User: The target is tetratricopeptide repeat protein 36.

Target sequence: MGTLNDQAVLQAIFNPDTPFGDVGLDLGEEAEKEEVDEDGVFPQAQLEQSKALELQGVIAAEAGNLSTALERFGQAINLLPERASAYNNRAQARRLQGDVAGALEDLERAVTLSRGRGRAARQGFVQRGLLARLQGRDDDARRDFERAARLGSPFARRQLVLLNPYAALCNRMLADMMGQLRCPRNGH

Starting minibinder: PSRSEQLRLLTAYLAVASGAGPDFDADEYMDELEEIVDIEDPEEKIERIQELANEAYLERMERKQ

Computed backbone of the complex, before any changes:
Amino acid sequence: MGTLNDQAVLQAIFNPDTPFGDVGLDLGEEAEKEEVDEDGVFPQAQLEQSKALELQGVIAAEAGNLSTALERFGQAINLLPERASAYNNRAQARRLQGDVAGALEDLERAVTLSRGRGRAARQGFVQRGLLARLQGRDDDARRDFERAARLGSPFARRQLVLLNPYAALCNRMLADMMGQLRCPRNGH
Amino acid sequence: PSRSEQLRLLTAYLAVASGAGPDFDADEYMDELEEIVDIEDPEEKIERIQELANEAYLERMERKQ
């Protein structure tokens, strides 16, 4: 065991932020900030195994096999139940299967375990905001997107603009303003 | 419309679109509003006020926590 040979490259291949589906917001943020994902608190062997199970789940989900994906994410969670990443992935798979209640439970765990910070929390807030939006809970969605935006989510920022409660009035005001700014004689 | 009327229109739009409501403070944005009102192209003017309003709205939403 004397080598510090990092097969950690394989562990970095896991991309728990946007594994698949409608949440697949490739934010272009490749720079994994040396950040608060806190993987260093887990035993290395179990961490490697949990990440491998997560990757298998992502691959299965991308192939459309949500049943296998859920199994793999569940195994990753059973191995390291205090690691937030796999809960975000399982939540996404549960949402795609129509299990919204299960997805919300997993997202609550992911946010709690990450202590509202870092990549896992950002993903958890984004997914929870999307579910709130789908359920018509716009105030809850705005709150979660606010939290995700503060953590650097460009997707959450776009969602906040779309959720502006005055959007219809704003659109009418812009139309009126454009009409006034354009000279009627020049409108031919 | 006159410059003064355009400034009022832009200010009213910003007040609504930023989500500030009764908390709106036009003085906070007056430098930006003065810049925008002097843009000659109506389409550019509209784009600029939308950008300012979106930024003000996002800043407000992010500050709530």
């Amino acid at each position: 065991m004397g080598t510090l040979n990092d097969q950690a490259v394989l562990q970095a291949i896991f991309n728990p932020d946007t594994p698949f589906g409608d949440v697949g917001l490739d934010l272009g943020e490749e720079a994994e900030k040396e950040e608060v994902d806190e993987d260093g608190v887990f035993p290395q062997a179990q961490l490697e195994q949990s990440k491998a199970l997560e990757l298998q789940g992502v691959i299965a989900a991308e192939a459309g096999n949500l049943s296998t994906a859920l199994e793999r994410f569940g195994q990753a969670i059973n191995l390291l139940p205090e690691r937030a990443s796999a809960y975000n992935n399982r939540a996404q798979a549960r949402r795609l299967q129509g299990d919204v209640a299960g997805a919300l439970e997993d997202l609550e765990r992911a946010v709690t375990l990450s202590r509202g910070r870092g990549r896992a929390a950002r993903q958890g807030f984004v997914q929870r905001g999307l579910l709130a939006r789908l359920q018509g809970r716009d105030d809850d969605a705005r709150r979660d997107f606010e939290r995700a935006a503060r953590l650097g989510s460009p997707f959450a920022r776009r969602q906040l603009v779309l959720l502006n409660p005055y959007a219809a009035l704003c659109n009418r005001m812009l139309a009126d303003m454009m009409g006034q700014l354009r000279c009627p004689r020049n409108g031919h | 419309p006159s410059r003064s009327e355009q400034l009022r229109l832009l200010t009213a739009y910003l007040a609504v679109a930023s989500g500030a409501g009764p908390d709106f403070d036009a003085d906070e944005y007056m430098d930006e509003l003065e810049e925008i009102v002097d843009i000659e192209d109506p389409e550019e003017k509209i784009e600029r006020i939308q950008e300012l309003a979106n930024e003000a709205y996002l800043e407000r939403m992010e500050r709530k926590q």

Model: All structures and binding effects here are computed estimates that only experiments could confirm.

User: The first variant makes Ala12Ser and Tyr13Lys in the binder's first helix. Ala12 grazes the target's Met173, while Tyr13 lies against Cys170, Met173, Leu174 and Met177. What happens?

Model: Predicted affinity falls sharply, and no reliable complex emerges. A charged lysine probably suits this nonpolar patch poorly, although the serine may contribute.

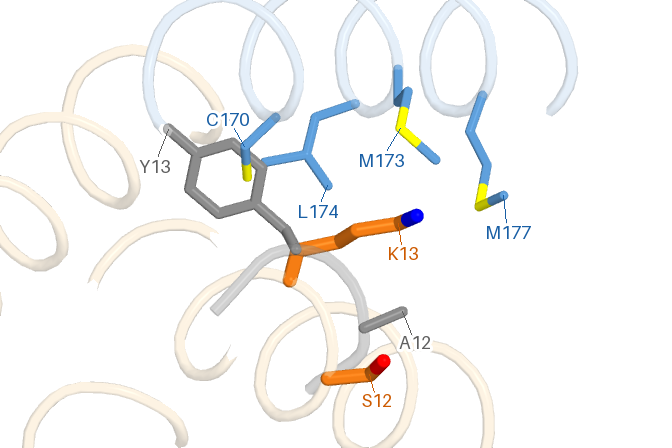
Tyr13Lys and Ala12Ser near target Cys170, Met173, Leu174 and Met177, with old side chains gray, new ones orange and target residues blue. Each close-up shows one of several predicted models, with close polar atoms joined by dashes; the discussion ignores those that don't recur across predictions.

User: What about Leu9Tyr, Pro42Tyr and Gln50Arg? Leu9 brushes the target's Met177 and Gln180, Pro42 meets Leu181, and Gln50 meets Leu174.

Model: This variant is much less likely to bind, by the model. Its placement is uncertain, so the cause is too. All three side chains grow, which might crowd the target's helix.

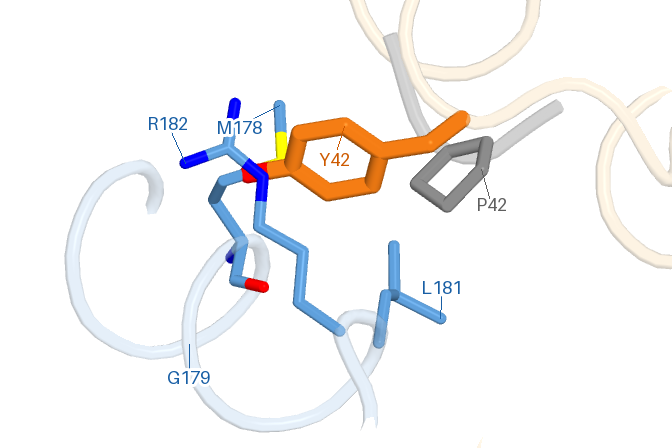
Pro42Tyr, overlaid on the earlier pose, near target Met178, Leu181 and Arg182.

User: In the binder's third helix, Tyr57 covers target Leu160, Val161, Asn164 and Pro165, and Met61 touches Glu146. How do Tyr57Asp and Met61Ile fare?

Model: The calculation strongly disfavors them and finds no dependable binding mode. Replacing a broad ring with a short, charged group plausibly costs nonpolar packing, but the isoleucine's effect cannot be separated.

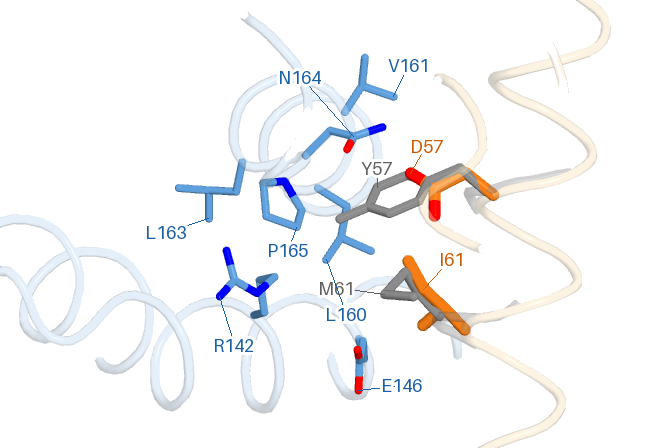
Tyr57Asp and Met61Ile, overlaid on the earlier pose, near target Glu146, Leu160, Val161 and Pro165.

User: Next come Leu10Phe and Tyr13Ala. Leu10 rests on the target's Met177, beside Tyr13's patch running from Cys170 to Met177.

Model: Predicted affinity increases, making this the best design so far, and both mutations carry forward. Phe10 reaches the target's Leu174 as well as Met177, while Ala13 keeps only Leu174. The binder's Pro1 and Gln6 gain Met177, though its Ile46 loses Leu174. The new ring may make up for the one removed, but neither mutation is tested alone.

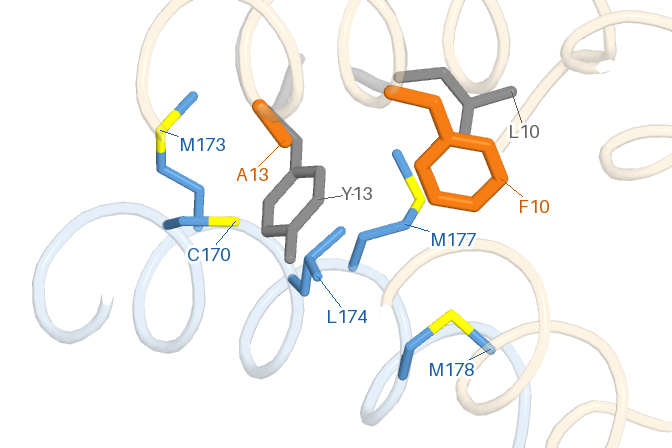
Tyr13Ala and Leu10Phe beside target Cys170, Met173, Leu174 and Met177.

User: From there, what do Phe10Met and Glu62Gln do? Phe10 contacts target Leu174 and Met177, and Glu62 touches Ala149 and forms a salt bridge with Arg157.

Model: Predicted affinity is essentially unchanged, so neither is kept. Met10 holds only Met177, and Gln62 trades its old contacts for the target's Arg150, which the binder's Gln65 also reaches. The salt bridge seems dispensable here, perhaps because these contacts compensate.

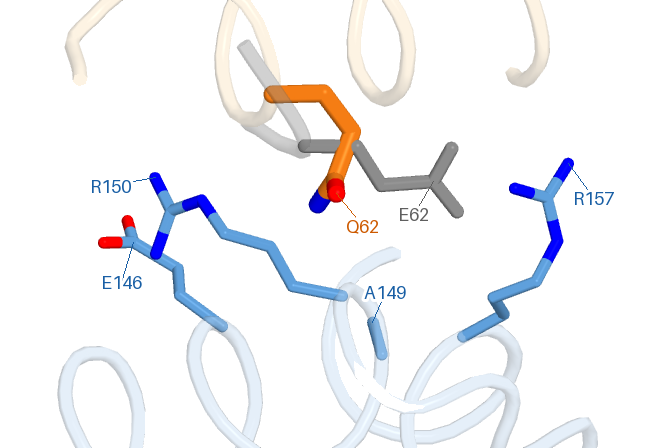
Glu62Gln with target Ala149, Arg150 and Arg157.

User: And Tyr57Phe with Glu62Ala? Tyr57 now sits against target Leu160 and Asn164, and Glu62 against Ala149 and Arg157.

Model: Predicted affinity is lower. Phe57 retains both partners and adds Val161, but Ala62 makes no lasting contact. Unlike glutamine, alanine may be too short to reach the target's arginines, though the missing tyrosine hydroxyl could also matter.

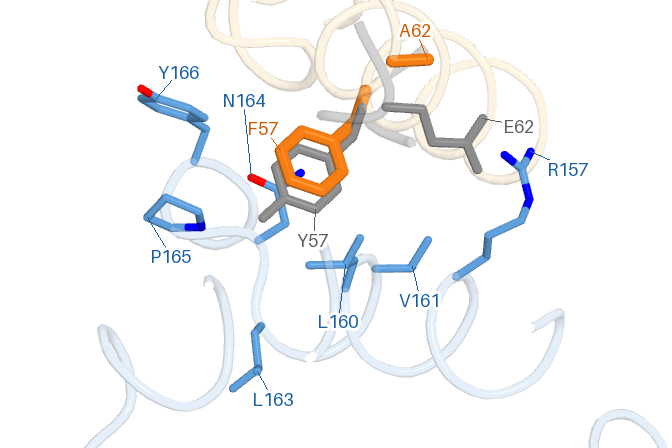
Tyr57Phe and Glu62Ala near target Arg157, Leu160, Val161 and Asn164.

User: Suppose the binder takes Glu5Ile and Pro42Glu. Glu5 only skims the target's Met177, and Pro42 leans on Leu181.

Model: Predicted affinity decreases steeply, with no trustworthy structure for the complex. Proline often suits the start of a helix and offers a compact nonpolar surface, so losing it may hurt. Ile5 could share the blame.

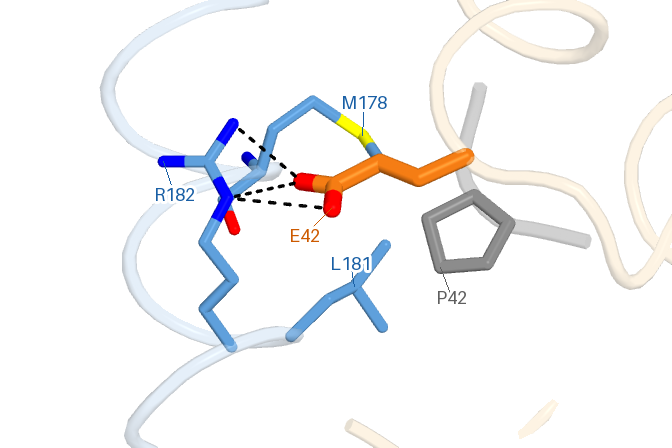
Pro42Glu near target Met178, Leu181 and Arg182.

User: How about Ala13Met and Met61Glu? Ala13 touches the target's Leu174, while Met61 contacts Glu146 and makes a backbone hydrogen bond to Arg150.

Model: The pair is heavily disfavored by the calculation, which cannot place the binder with confidence. Glu61 would bring a negative charge near the target's Glu146, so repulsion is a reasonable guess. Met13's role is unresolved.

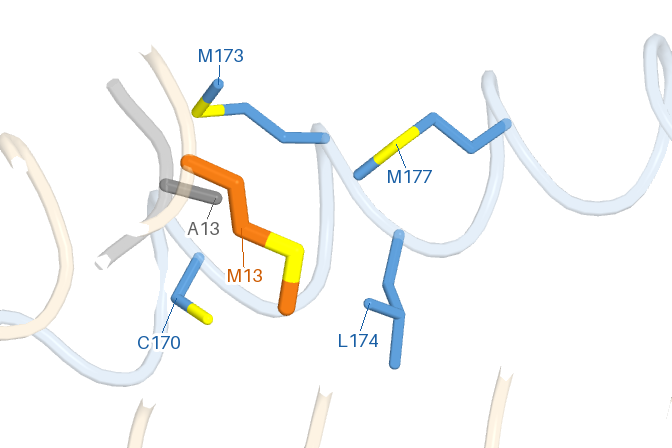
Ala13Met beside target Cys170, Met173, Leu174 and Met177.

User: Another variant combines Tyr57Trp and Met61Gln, changing the binder's contacts with target Leu160 and Asn164, and with Glu146 and Arg150, respectively. What is the prediction?

Model: Predicted affinity is far lower, and no convincing pose appears. Tryptophan may be too bulky for the tyrosine's site, or glutamine too polar to replace methionine.

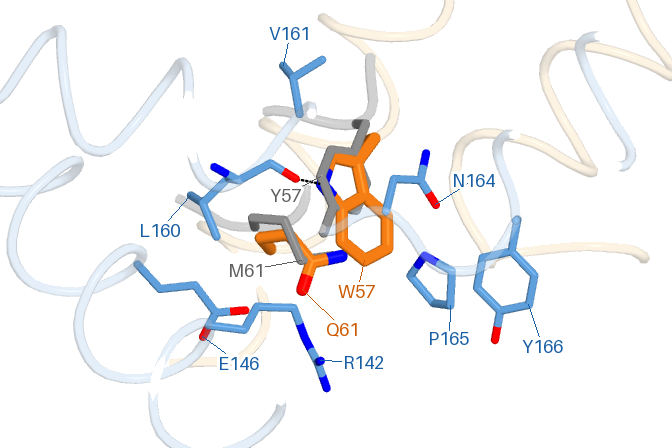
Tyr57Trp and Met61Gln near target Glu146, Leu160, Val161 and Asn164.

User: Consider Gln6Arg, Ala17Leu and Asn54Thr. Gln6 touches target Met177, Ala17 touches Cys170 and makes a backbone hydrogen bond to Asn164, and Asn54 meets Val161.

Model: By the model, binding becomes much less likely, with the binder's position left unsettled. Leucine might crowd the spot where alanine approaches the target closely, and threonine is less comfortable in helices than many residues, but no single cause stands out.

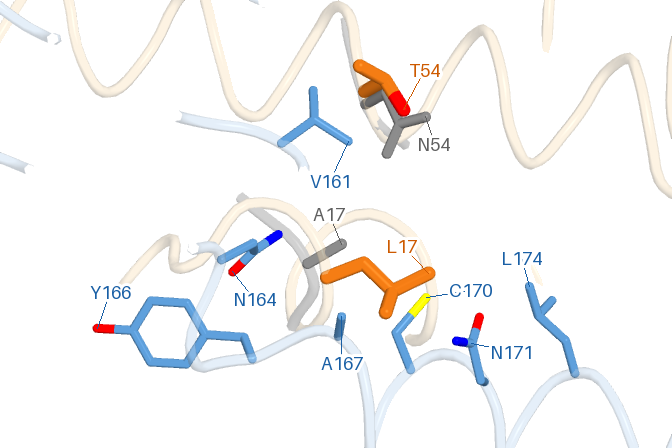
Ala17Leu and Asn54Thr, overlaid on the earlier pose, near target Val161, Asn164 and Cys170.

User: What follows from Asn54Asp and Met61Leu? Asn54 lies against the target's Val161, and Met61 against Glu146, with its backbone bond to Arg150.

Model: Predicted affinity rises, and both mutations join the best design so far. Asp54 still meets Val161. Leu61 preserves methionine's contacts and adds the target's Leu160, while the binder's Leu58 loses Arg157. The added leucine-to-leucine packing is a plausible reason, although the aspartate may help too.

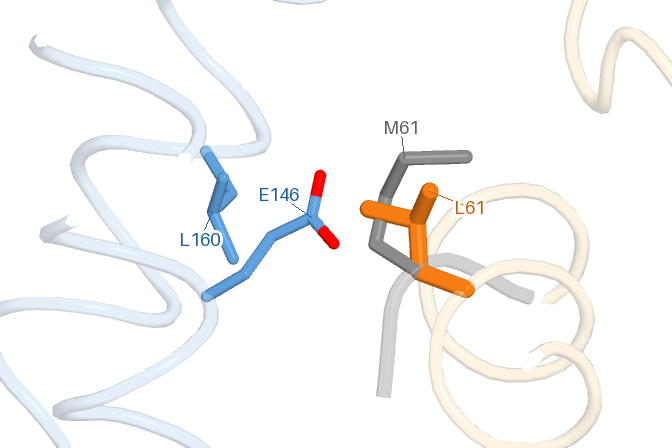
Met61Leu with target Glu146 and Leu160.

User: On that design, what about Ala17Met and Pro42Gln? Ala17 contacts target Asn164 and Cys170, and Pro42 contacts Leu181.

Model: There is a large decrease in predicted affinity. Met17 keeps its contacts and adds Ala167, and Gln42 still touches Leu181. However, the binder's Glu43 loses its salt bridge with target Arg182, and Pro1 and Gln6 move from Met177 to Leu181. Replacing proline may disturb neighboring Glu43, or methionine may nudge the first helix.

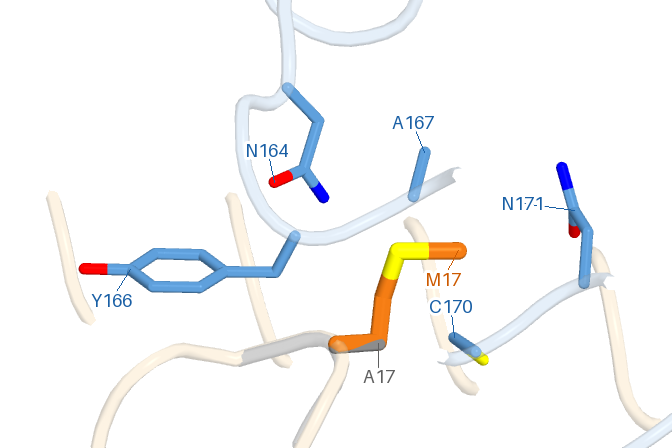
Ala17Met among target Asn164, Ala167 and Cys170.

User: The next variant has Ala13Tyr, Ile49Leu and Ala53Gly. Ala13 and Ile49 both touch the target's Leu174, while Ala53 has no persistent contact.

Model: The calculation favors it, so it becomes the best design so far, with all three mutations retained. Tyr13 again spans target Cys170, Met173, Leu174 and Met177, Leu49 meets Met177, and Gly53 stays out of contact. The binder's Val16 regains Tyr166 and Ile46 regains Leu174, which Phe10 gives up. Fuller coverage of the nonpolar helix probably helps. Since the earlier move to Ala13 was also part of a gain, the tyrosine's value may depend on its neighbors.

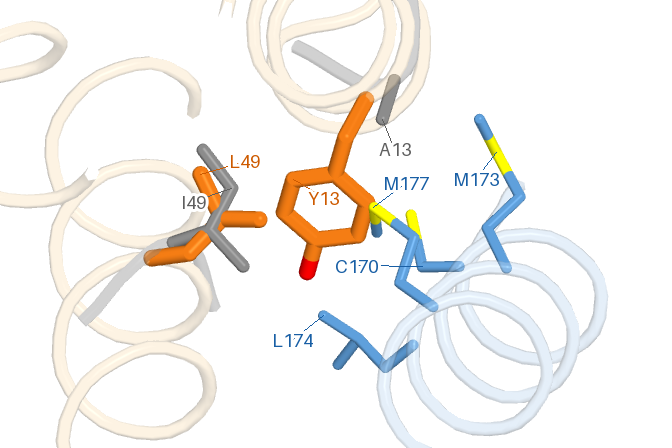
Ala13Tyr and Ile49Leu against target Cys170, Met173, Leu174 and Met177.

User: How do Glu43Phe, Lys45Leu and Asp54Leu compare? Glu43 touches target Met178 and pairs with Arg182, Lys45 rests on Leu181, and Asp54 on Val161.

Model: Predicted affinity falls a long way, and the model offers no credible complex. The swaps remove the salt bridge partner of Arg182 and put greasy groups where charges may be better suited, at what are probably partly exposed sites.

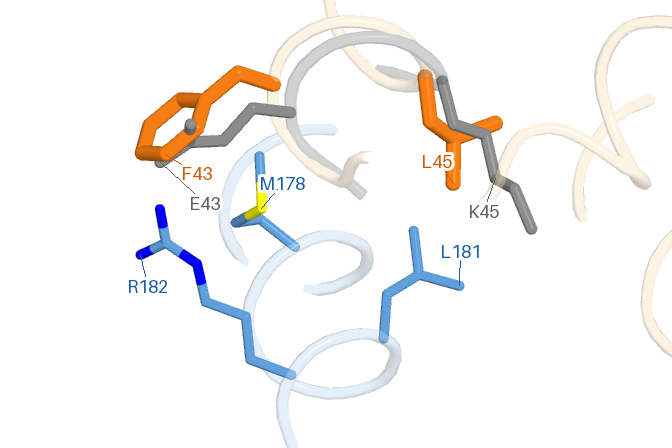
Glu43Phe and Lys45Leu, overlaid on the earlier pose, near target Met178, Leu181 and Arg182.

User: What of Pro1Arg with Tyr13Met? Pro1 contacts the target's Gln180, Leu181 and Asn186, and Tyr13 covers Cys170, Met173, Leu174 and Met177.

Model: Predicted affinity is much lower. Arg1 finds no stable partner, and Met13 loses Cys170 while keeping the rest. The binder's Ala17 picks up Cys170, but Val16 loses target Tyr166 and Glu43 loses Met178. Both the terminal proline and the broad ring may help seat the binder.

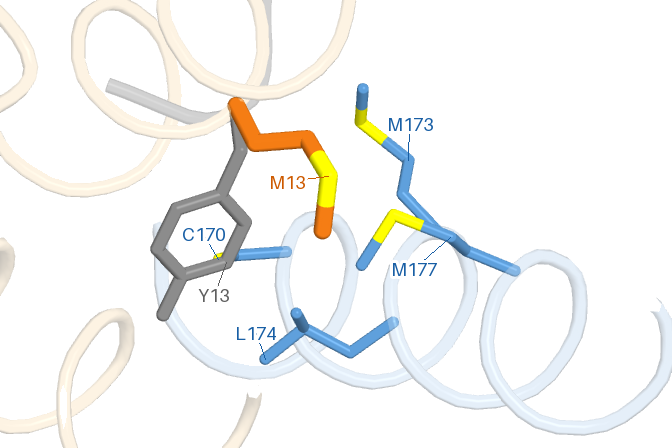
Tyr13Met beside target Cys170, Met173, Leu174 and Met177.

User: And Leu49Ile with Leu61Glu? Leu49 sits on target Met177, and Leu61 on Glu146 and Leu160, with a backbone hydrogen bond to Arg150.

Model: This is strongly disfavored by the calculation. Ile49 only grazes Leu174 and Met177, and Glu61 loses leucine's contacts and lies close to the target's Glu146. Like-charge repulsion is a likely contributor and fits the earlier Glu61 variant, especially as Ile49 was tolerated before.

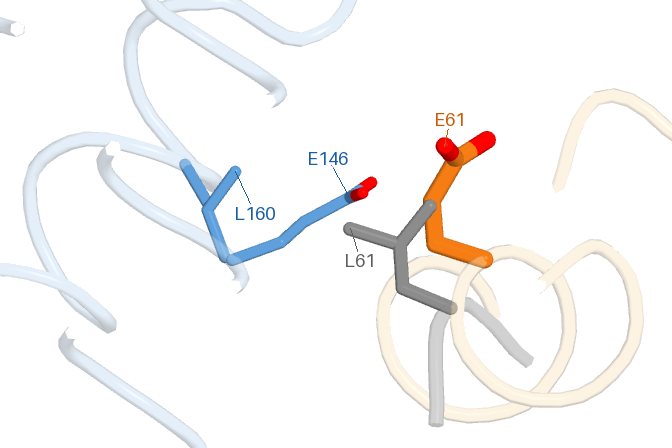
Leu61Glu with target Glu146 and Leu160.

User: Take Pro1Arg with Tyr13Leu. Again, Pro1 starts on target Gln180, Leu181 and Asn186, and Tyr13 on the patch from Cys170 to Met177.

Model: The model makes this variant far less likely to bind. Arg1 just brushes Gln180, and Leu13, like methionine, misses Cys170. The binder's Val16, Glu43 and Lys45 lose target Tyr166, Met178 and Leu181, respectively. Because this and the methionine variant share Arg1, the penalty cannot be assigned to position 13 alone.

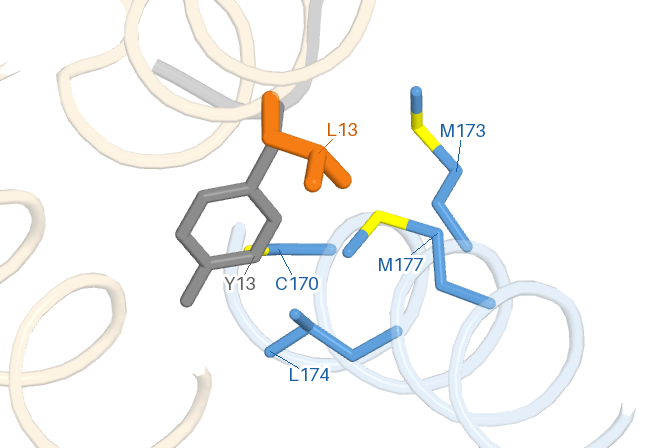
Tyr13Leu beside target Cys170, Met173, Leu174 and Met177.

User: What do Gln50Phe and Tyr57Ser do? Gln50 contacts the target's Leu174, and Tyr57 lies across Leu160, Val161, Asn164 and Pro165.

Model: Predicted affinity decreases greatly. The binder shifts position, leaving Phe50 only marginally on Leu174 and Ser57 marginally on Arg157. Its Phe10 and Tyr13 both lose the target's Met177. Serine probably cannot replace the ring as an anchor, though Phe50 may also drive the shift.

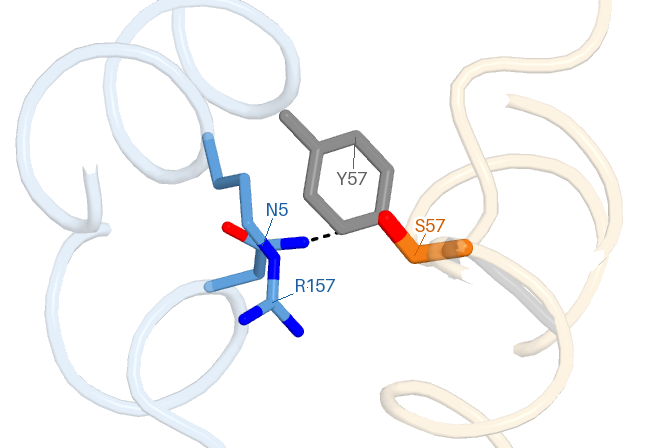
Tyr57Ser near target Asn5 and Arg157, with the old binder overlaid on the new pose.

User: Which design is best overall, and what does this target want?

Model: It is the variant that introduces Ala13Tyr, Ile49Leu and Ala53Gly. It differs from the start by Leu10Phe, Ile49Leu, Ala53Gly, Asn54Asp and Met61Leu, with far higher predicted affinity and a confidently modelled interface.

Final sequence: PSRSEQLRLFTAYLAVASGAGPDFDADEYMDELEEIVDIEDPEEKIERLQELGDEAYLERLERKQ

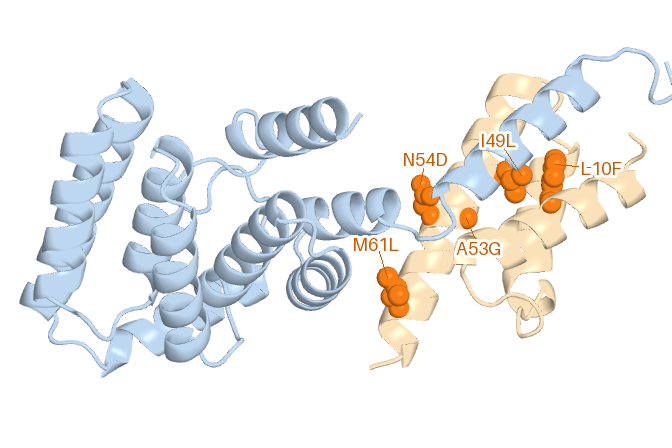
The final complex, with the target pale blue, the binder pale orange and side chains that differ from the start as orange spheres.

The predictions favor nonpolar coverage of the target's helix from Cys170 to Leu181, supplied by the binder's Phe10, Tyr13, Val16, Ile46 and Leu49. Around the target's Leu160 and Val161, they favor the binder's Tyr57 ring with leucines at 58 and 61. At the edges, the preferred design keeps prolines at 1 and 42, a small Ala17 bonded through the backbone to target Asn164, and Glu43 paired with target Arg182. Position 62 appears to accept glutamate or glutamine near the target's Arg150 and Arg157.

Because mutations come in groups, the warnings are inferences. The predictions argue against negative charge at binder position 61, lysine at 13, small polar residues or tryptophan at 57, larger residues at 17, replacing either proline, and making the charged positions 43, 45 and 54 all hydrophobic.